# Antibody Fv variants against a RelE/ParE family toxin

The target is a bacterial type II toxin-antitoxin system RelE/ParE family toxin: MTVAWSPRAISHLADLRAYIARDRPTAAGRVANGLLSAVEALAELPNLGRPGRVSGTRELVVPGTPYVIPYRPRGDHLEIIAVFHGR

The starting Fv is: VH: EVQLVQSGAEVKKPGSSVKVSCKASGYTIDDYTMHWVRQAPGQGLEWIGEIQALLDDIKYNQKFKDRATLTVDKSTSTAYMELSSLRSEDTAVYYCARSRITLPPVVLDVWGQGTLVTVSS VL: DIQMTQSPSSVSASVGDRVTITCKASQSIGTDLAWYQQKPGKSPKLLIYKTNYLESGVPSRFSDSGSGTDFTLTISSLQPEDFATYFCQQFNSDPVTFGGGTKVEIK

Backbone model:
Amino acid sequence: MTVAWSPRAISHLADLRAYIARDRPTAAGRVANGLLSAVEALAELPNLGRPGRVSGTRELVVPGTPYVIPYRPRGDHLEIIAVFHGR
Amino acid sequence: EVQLVQSGAEVKKPGSSVKVSCKASGYTIDDYTMHWVRQAPGQGLEWIGEIQALLDDIKYNQKFKDRATLTVDKSTSTAYMELSSLRSEDTAVYYCARSRITLPPVVLDVWGQGTLVTVSS
Amino acid sequence: DIQMTQSPSSVSASVGDRVTITCKASQSIGTDLAWYQQKPGKSPKLLIYKTNYLESGVPSRFSDSGSGTDFTLTISSLQPEDFATYFCQQFNSDPVTFGGGTKVEIK
């Protein structure tokens, strides 16, 4: 199964990277790449995330980061809906 | 231009309810968390709660959880705060304010103009 | 709840003065603090968050410092447009809490 990033989720990733980079440019890249890698795992393990708050969605909690990634099935692919700070 | 425009001032009797609206323009309301904060005359700020419509995630300050209701109508890009069982100490200016989903969630970068709610006999 | 205590409650100052406002948290909040400016009849405006992250368009005369429980906002050279009330806000723990405010008045 393939993974597709929504325009919203791409914008969120860019936004969080820019925020972290204000203090920690190298850490910003590492966090962004960690999120991308965690999402790649969903292609093989689509049920890796927990059941989401919104019906029909799941949420991937990314270890070692404060970020949570909601996603859902869309025919032949998984759609990455957003990247949010899981306070 | 990003704006939050709130409904007009209200005068309410004790025991009644008020519902304040906050219309978002210049951005998609789902992309941000909407917060509600109040300010009694001459006083500081008090956080009521937050709602994230994309995630169906609602959090309340424990002080208000039994009386406050936060909702979002995505079709009109409008957030609502309803406060029930009003008392005179609920007299305040009520603000909506937004935060990004991707940053610490309560850095409030855009605020509505405020809605004065006066509760008097 | 984390109590945020601001001092002083008001300060009278002249244009060009250095003004320092203190905010104390009842427990450690790391650097999870923001500062807002509010002019009479207006909504609050974000100034600085997370220690020296200036919001876009905020003059460089505003700075803050601190970590843990003790924080300060400094206006290095007060301008006429800086007469306002200033609030600190913690975002470390729910519920979000604000300081009581510090009113900066013209002398």
């Amino acid at each position: 199964m393939t993974v597709a990033w929504s325009p919203r989720a791409i914008s969120h990733l860019a936004d969080l990277r820019a925020y972290i980079a204000r203090d920690r440019p190298t850490a910003a890249g590492r966090v962004a790449n960690g999120l991308l890698s965690a999402v790649e795992a969903l292609a093989e393990l689509p049920n890796l995330g927990r059941p989401g708050r919104v019906s029909g969605t799941r949420e991937l909690v990314v270890p070692g980061t404060p970020y949570v990634i909601p996603y859902r099935p869309r025919g032949d692919h998984l759609e990455i809906i957003a990247v949010f700070h899981g306070r | 231009e990003v704006q939050l425009v709130q409904s007009g001032a209200e005068v309410k009797k004790p025991g009644s309810s008020v519902k304040v609206s906050c219309k978002a323009s210049g951005y998609t309301i789902d992309d941000y968390t909407m917060h509600w904060v109040r300010q009694a005359p001459g006083q500081g700020l008090e956080w009521i709660g937050e709602i994230q419509a994309l995630l169906d995630d609602i959090k309340y300050n424990q002080k208000f959880k039994d009386r406050a209701t936060l909702t979002v109508d995505k079709s009109t890009s409008t957030a609502y705060m309803e406060l029930s069982s009003l008392r005179s100490e609920d007299t305040a200016v009520y603000y909506c304010a937004r935060s990004r989903i991707t940053l610490p969630p309560v850095v409030l970068d855009v605020w509505g103009q405020g809605t004065l709610v006066t509760v008097s006999s | 709840d984390i109590q945020m205590t601001q001092s002083p409650s008001s300060v009278s100052a002249s244009v060009g003065d250095r003004v320092t406002i203190t905010c104390k948290a009842s427990q450690s909040i790391g650097t999870d603090l923001a500062w807002y400016q509010q002019k009479p009849g207006k909504s609050p405006k974000l100034l600085i968050y997370k220690t020296n992250y200036l919001e876009s368009g905020v003059p460089s005369r505003f700075s803050d410092s601190g970590s843990g429980t003790d924080f300060t906002l400094t206006i290095s050279s007060l301008q006429p447009e800086d007469f306002a009330t200033y609030f600190c806000q913690q975002f470390n723990s729910d519920p979000v809490t604000f300081g009581g405010g510090t009113k900066v008045e013209i002398k």

Numbering is sequential along each chain. Binder residues are marked heavy or light, and unmarked residues belong to the target. The site spans helices bearing Arg8, His12, Asp15, Tyr19 and Arg22, strands bearing Glu59 and Pro70, and loops bearing Arg53, Val54, Phe84, His85 and Arg87. Nothing is measured in a laboratory: structures and outcomes both come from computational prediction of the interface.

## The heavy-chain loops

Heavy R100N+T102Y is a poorer predicted binder than the start. Originally, heavy Arg100 forms a salt bridge with Asp15, while heavy Thr102 hydrogen-bonds to it and rests against His12. The design cannot be placed reliably, so lost charge pairing and crowding by tyrosine are only possible causes.

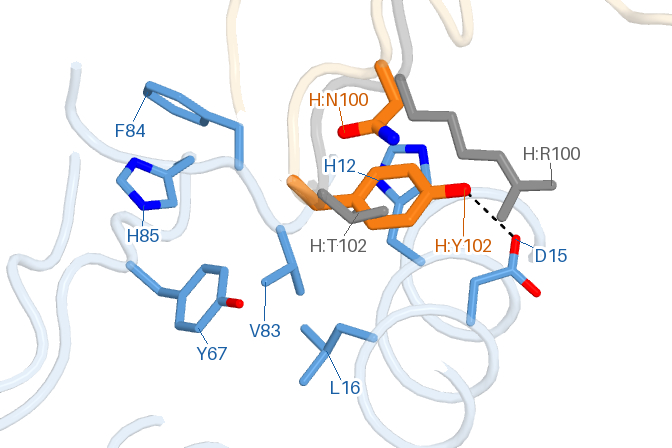
Heavy R100N+T102Y near His12, Asp15 and Phe84, with old side chains gray, new ones orange and target residues blue. Only one of the repeated predictions is pictured each time, with dashes for its possible hydrogen bonds; the text follows the consensus of the predictions, so the two can differ.

Heavy L55M+D57Y gives a far better predicted binder and becomes the running best. In CDR-H2, heavy Leu55 touches Pro70 and Phe84, whereas methionine reaches Val54, Thr57, Glu59 and Pro70. Heavy Tyr57 gives up a salt bridge to Arg53 but lies against Arg53, Glu59 and Phe84, hydrogen-bonding to Glu59. Broader coverage probably outweighs the lost charge pair.

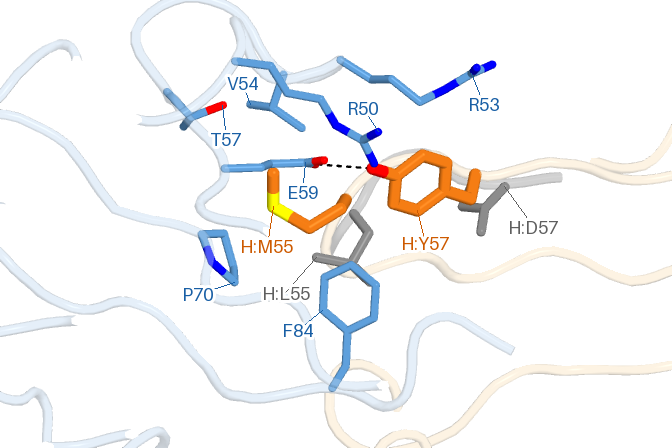
Heavy L55M+D57Y with Arg53, Val54, Glu59, Pro70 and Phe84.

With heavy E50I+L54N, the Fv is a far poorer predicted binder. Heavy Glu50 normally pairs with Arg87, and heavy Leu54 grazes Arg8, Val54, Ile81 and Ala82. No dependable pose emerges, but removing an acid beside arginine and making a largely nonpolar contact polar could both be costly.

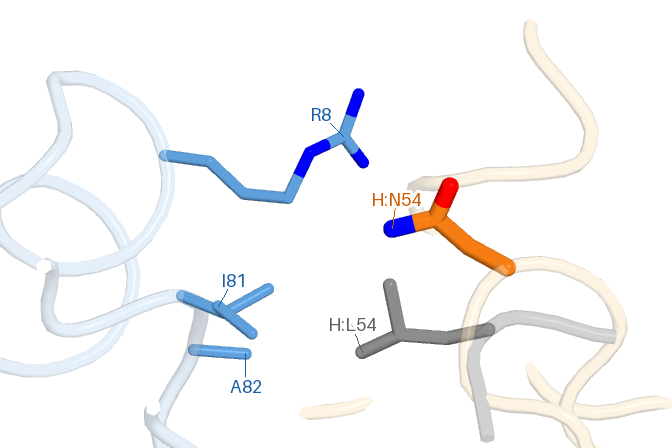
Heavy L54N beside Arg8, Ile81 and Ala82.

Heavy T28D+L103Q is a better predicted binder and is carried forward. Heavy Asp28 turns a marginal contact with Arg8 into a salt bridge. Heavy Gln103 keeps leucine's contact with Tyr19, reaches His85 and hydrogen-bonds to Tyr67. Either polar addition could account for the gain.

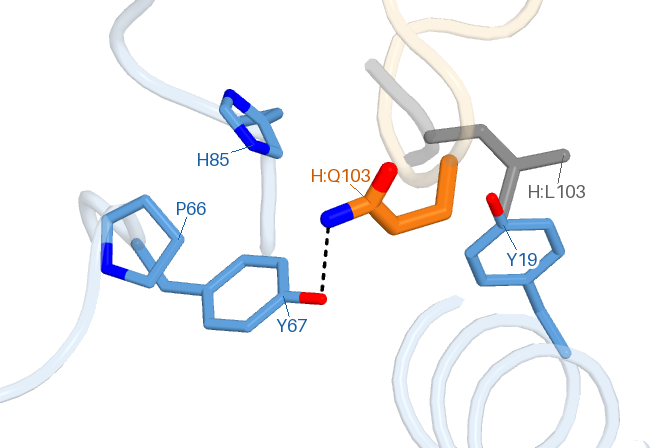
Heavy L103Q with Tyr19, Tyr67 and His85.

## The helical face and the Phe84 loop

Light Y49W+K50Q yields a comparable predicted binder, leaving the running best unchanged. Where both old side chains only skim the target, light Trp49 lies against Tyr19 and Arg22, and light Gln50 hydrogen-bonds to Tyr19. The added contacts bring no evident benefit.

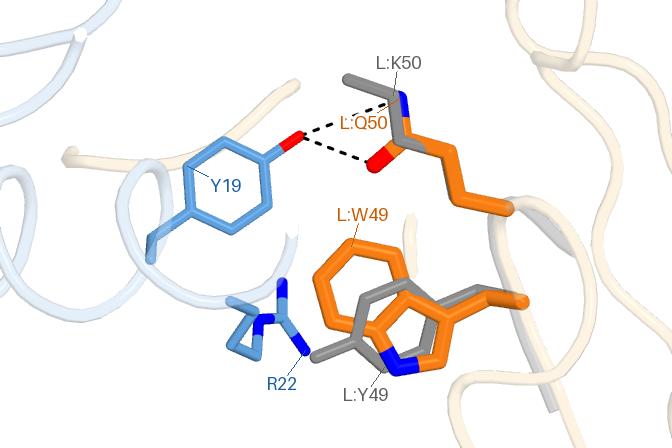
Light Y49W+K50Q facing Tyr19 and Arg22.

Heavy M55L+T102N makes a far poorer predicted binder. Heavy Leu55 trades Thr57 for Phe84, while heavy Asn102 stays against His12 and adds a hydrogen bond to its backbone. These modest shifts do not explain so large a drop.

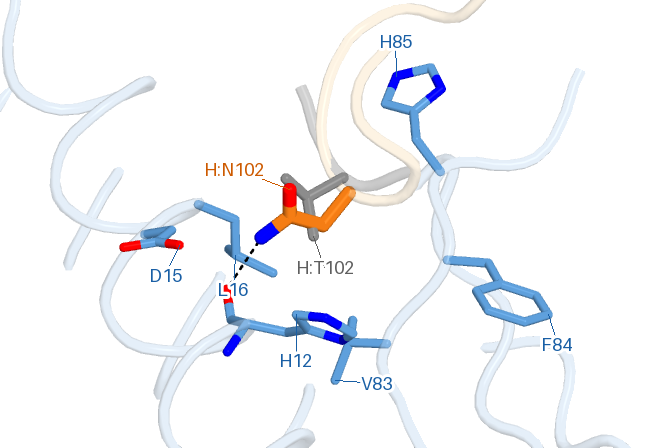
Heavy T102N with His12, Asp15 and Leu16.

The heavy I101T+P105N design is a poorer predicted binder. Heavy Thr101 retains isoleucine's Phe84 contact and backbone bond with His85 but loses His12. Heavy Asn105 has no stable partner, whereas proline rests on His85 and Arg87. Reduced nonpolar packing by CDR-H3 is a plausible cause.

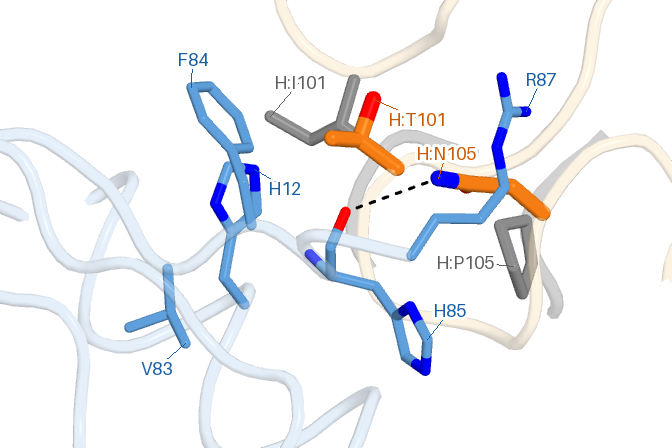
Heavy I101T+P105N with His12, Phe84, His85 and Arg87.

## Around Arg8 and Arg87

Heavy D28T + light V96Y produces a poorer predicted binder. Heavy Thr28 cannot keep the salt bridge to Arg8. Light Tyr96 brushes Arg87, where valine makes no lasting contact, and light Asp94 loses its bridge to that arginine. Either lost charge pair may matter.

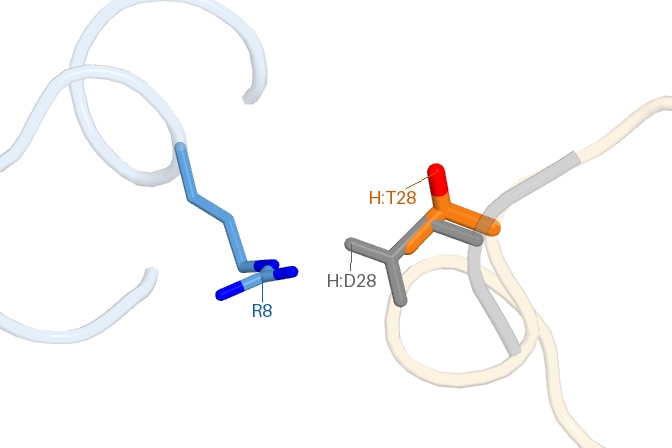
Heavy D28T beside Arg8.

Heavy D28I+D30Y is also a poorer predicted binder. Both aspartates form salt bridges with Arg8, and their replacements scarcely reach it. This suggests that CDR-H1 benefits more from negative charge than from bulk.

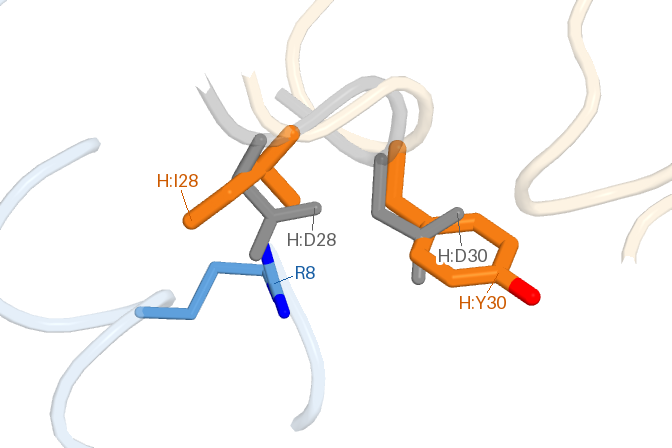
Heavy D28I+D30Y beside Arg8.

With heavy I101H+V106Q, the result is a far poorer predicted binder. Heavy His101 preserves isoleucine's contacts, and heavy Gln106 turns a faint contact with Arg87 into a hydrogen bond, although heavy Asp31 loses its bond to His12. The contacts explain little, but a polar ring may fit less well against Phe84.

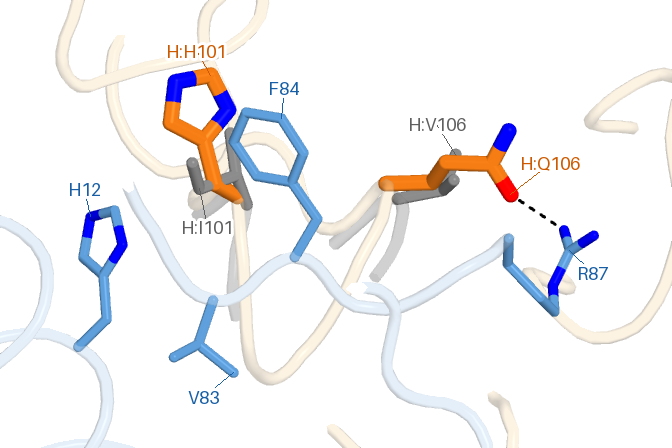
Heavy I101H+V106Q with His12, Phe84 and Arg87.

## CDR-H2 and the Arg53 to Glu59 surface

Heavy D56E + light N92S is a better predicted binder and becomes the running best. Heavy Glu56 keeps the backbone hydrogen bond to Arg53 and, being longer, also reaches Val54. Neither residue at light position 92 contacts the target consistently, though an indirect contribution remains possible.

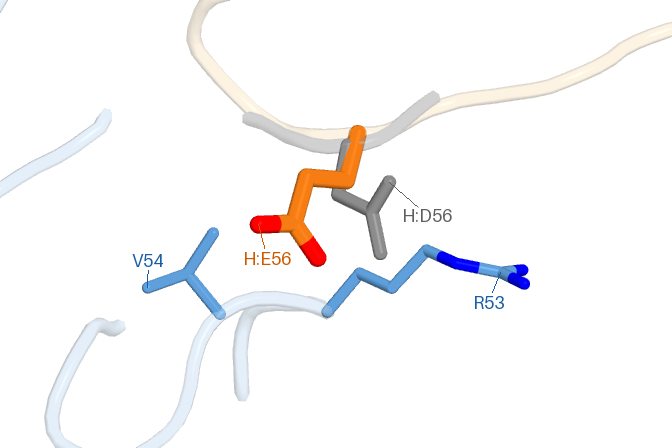
Heavy D56E with Arg53 and Val54.

Heavy Y57L+Q103R gives a similar predicted binder and is not retained. Heavy Leu57 keeps Phe84 but loses Arg53 and Glu59. Heavy Arg103 stays on Tyr19 and gains a salt bridge to Asp15, while approaching the like-charged Arg22. Gains and losses may cancel.

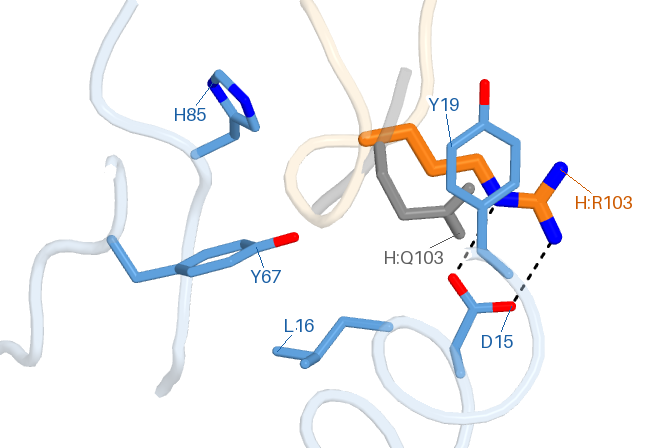
Heavy Q103R with Asp15, Tyr19 and Tyr67.

Heavy E56D+V106G, a better predicted binder, is carried forward. The restored heavy Asp56 releases Val54 but keeps its backbone bond, and heavy Gly106 gives up valine's contact with Arg87. Elsewhere, heavy Tyr57 gains a hydrogen bond to Arg50, and heavy Lys59 exchanges a like-charge approach to Arg87 for a bond to its backbone. Glycine may give that arginine room to settle, although the change is not tested alone.

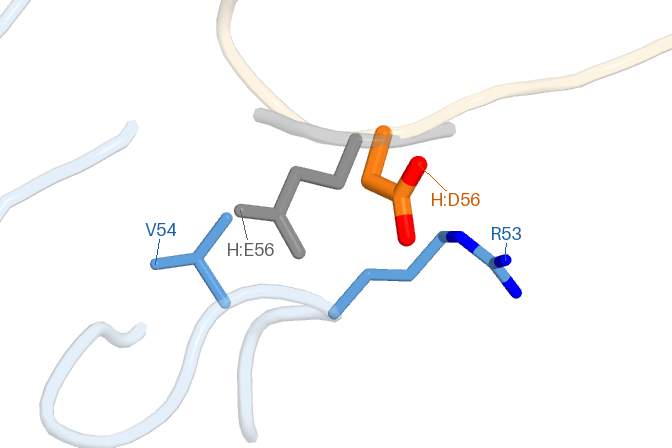
Heavy E56D with Arg53 and Val54.

Heavy M55V + light Y53E is a far poorer predicted binder. The shorter heavy Val55 holds Pro70 and Phe84 but loses Val54 and Glu59. Light Glu53 forms a salt bridge with Arg22, replacing tyrosine's packing there and its hydrogen bond to Asp23. The new charge pair apparently cannot offset the reduced reach and missing ring.

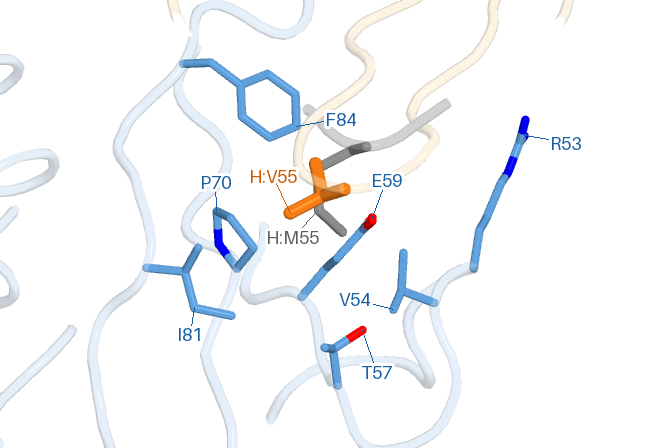
Heavy M55V with Val54, Glu59, Pro70 and Phe84.

Heavy Y57E+Q103T yields a poorer predicted binder. Heavy Glu57 forfeits tyrosine's packing and its hydrogen bonds to Arg50 and Glu59, and sets a negative charge beside Glu59. Heavy Thr103 still touches Tyr19, so the CDR-H2 change seems the likelier cause.

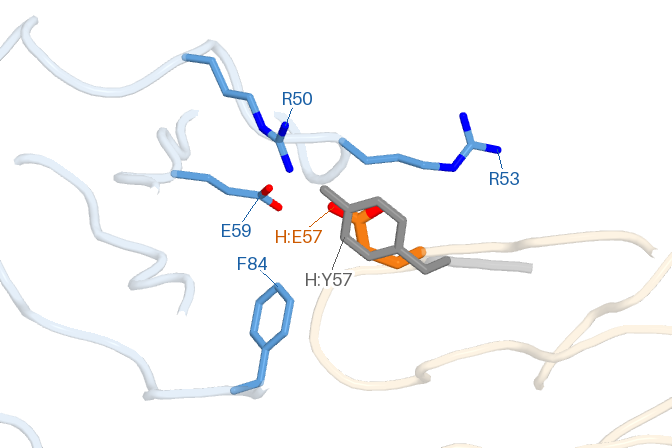
Heavy Y57E with Arg50, Arg53, Glu59 and Phe84.

## The Arg8 to Asp15 helix

The heavy D30T+R100H design is a poorer predicted binder. Heavy Thr30 reduces a salt bridge with Arg8 to a hydrogen bond, and heavy His100 merely touches Asp15, with which arginine pairs. Weaker charge complementarity probably accounts for the decline.

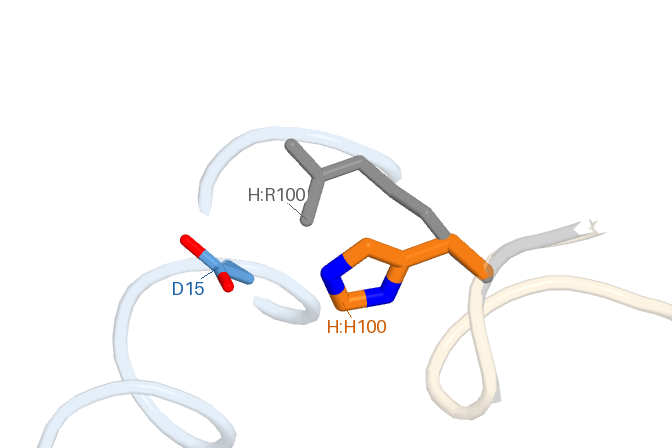
Heavy R100H beside Asp15.

Heavy D30F+T102N gives a far poorer predicted binder. Heavy Phe30 loses the salt bridge to Arg8. Heavy Asn102 stays against His12 and bonds to its backbone, but lacks threonine's Asp15 contact and backbone bond to Tyr67. Both designs containing heavy T102N fall sharply, which implicates the change without isolating it.

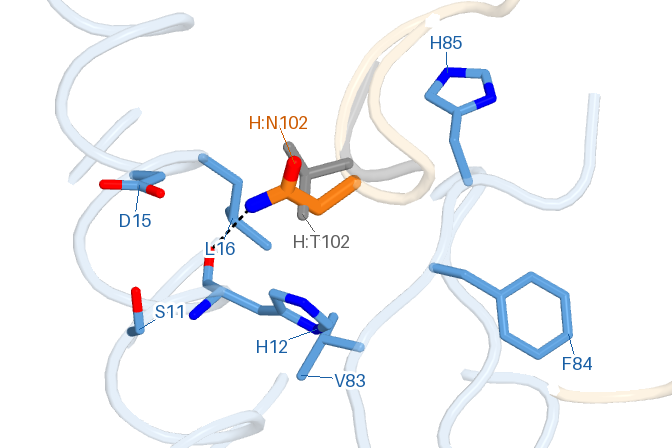
Heavy T102N with Ser11, His12, Asp15 and Phe84.

## The whole interface

The best design combines heavy T28D+L55M+D57Y+L103Q+V106G with light N92S and is a far better predicted binder than the start, with a confidently modelled interface.

Its sequence is: VH: EVQLVQSGAEVKKPGSSVKVSCKASGYDIDDYTMHWVRQAPGQGLEWIGEIQALMDYIKYNQKFKDRATLTVDKSTSTAYMELSSLRSEDTAVYYCARSRITQPPGVLDVWGQGTLVTVSS VL: DIQMTQSPSSVSASVGDRVTITCKASQSIGTDLAWYQQKPGKSPKLLIYKTNYLESGVPSRFSDSGSGTDFTLTISSLQPEDFATYFCQQFSSDPVTFGGGTKVEIK

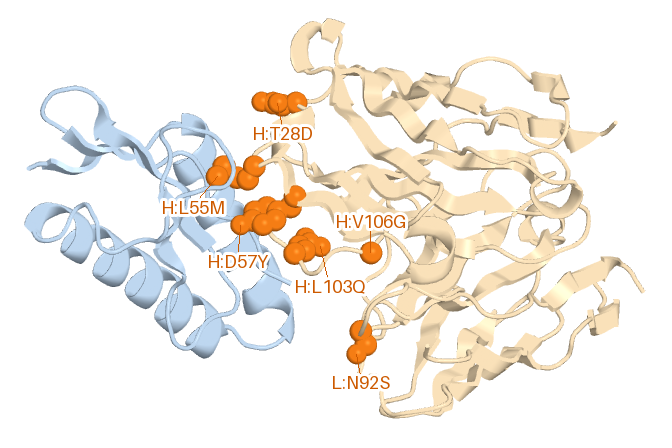
The final complex, with the target pale blue, the binder pale orange and side chains that differ from the start as orange spheres.

The predictions favor charge matching along the helix, with aspartates at heavy 28, 30 and 31 around Arg8 and arginine at heavy 100 opposite Asp15. In CDR-H2, they favor a long, flexible nonpolar side chain at heavy 55 and a tyrosine at heavy 57 that both packs and hydrogen-bonds. In CDR-H3, they favor heavy Ile101 and Thr102 against His12, heavy Gln103 and Pro104 against Tyr19, and heavy Pro105 against Arg87, followed by glycine. Light Tyr53 covers Arg22 and Asp23.

Because the changes come in pairs, these preferences are inferences. The predictions disfavor neutralizing the partners of Arg8 and Asp15, shortening heavy 55, placing glutamate at heavy 57, making heavy 101 polar or enlarging heavy 102.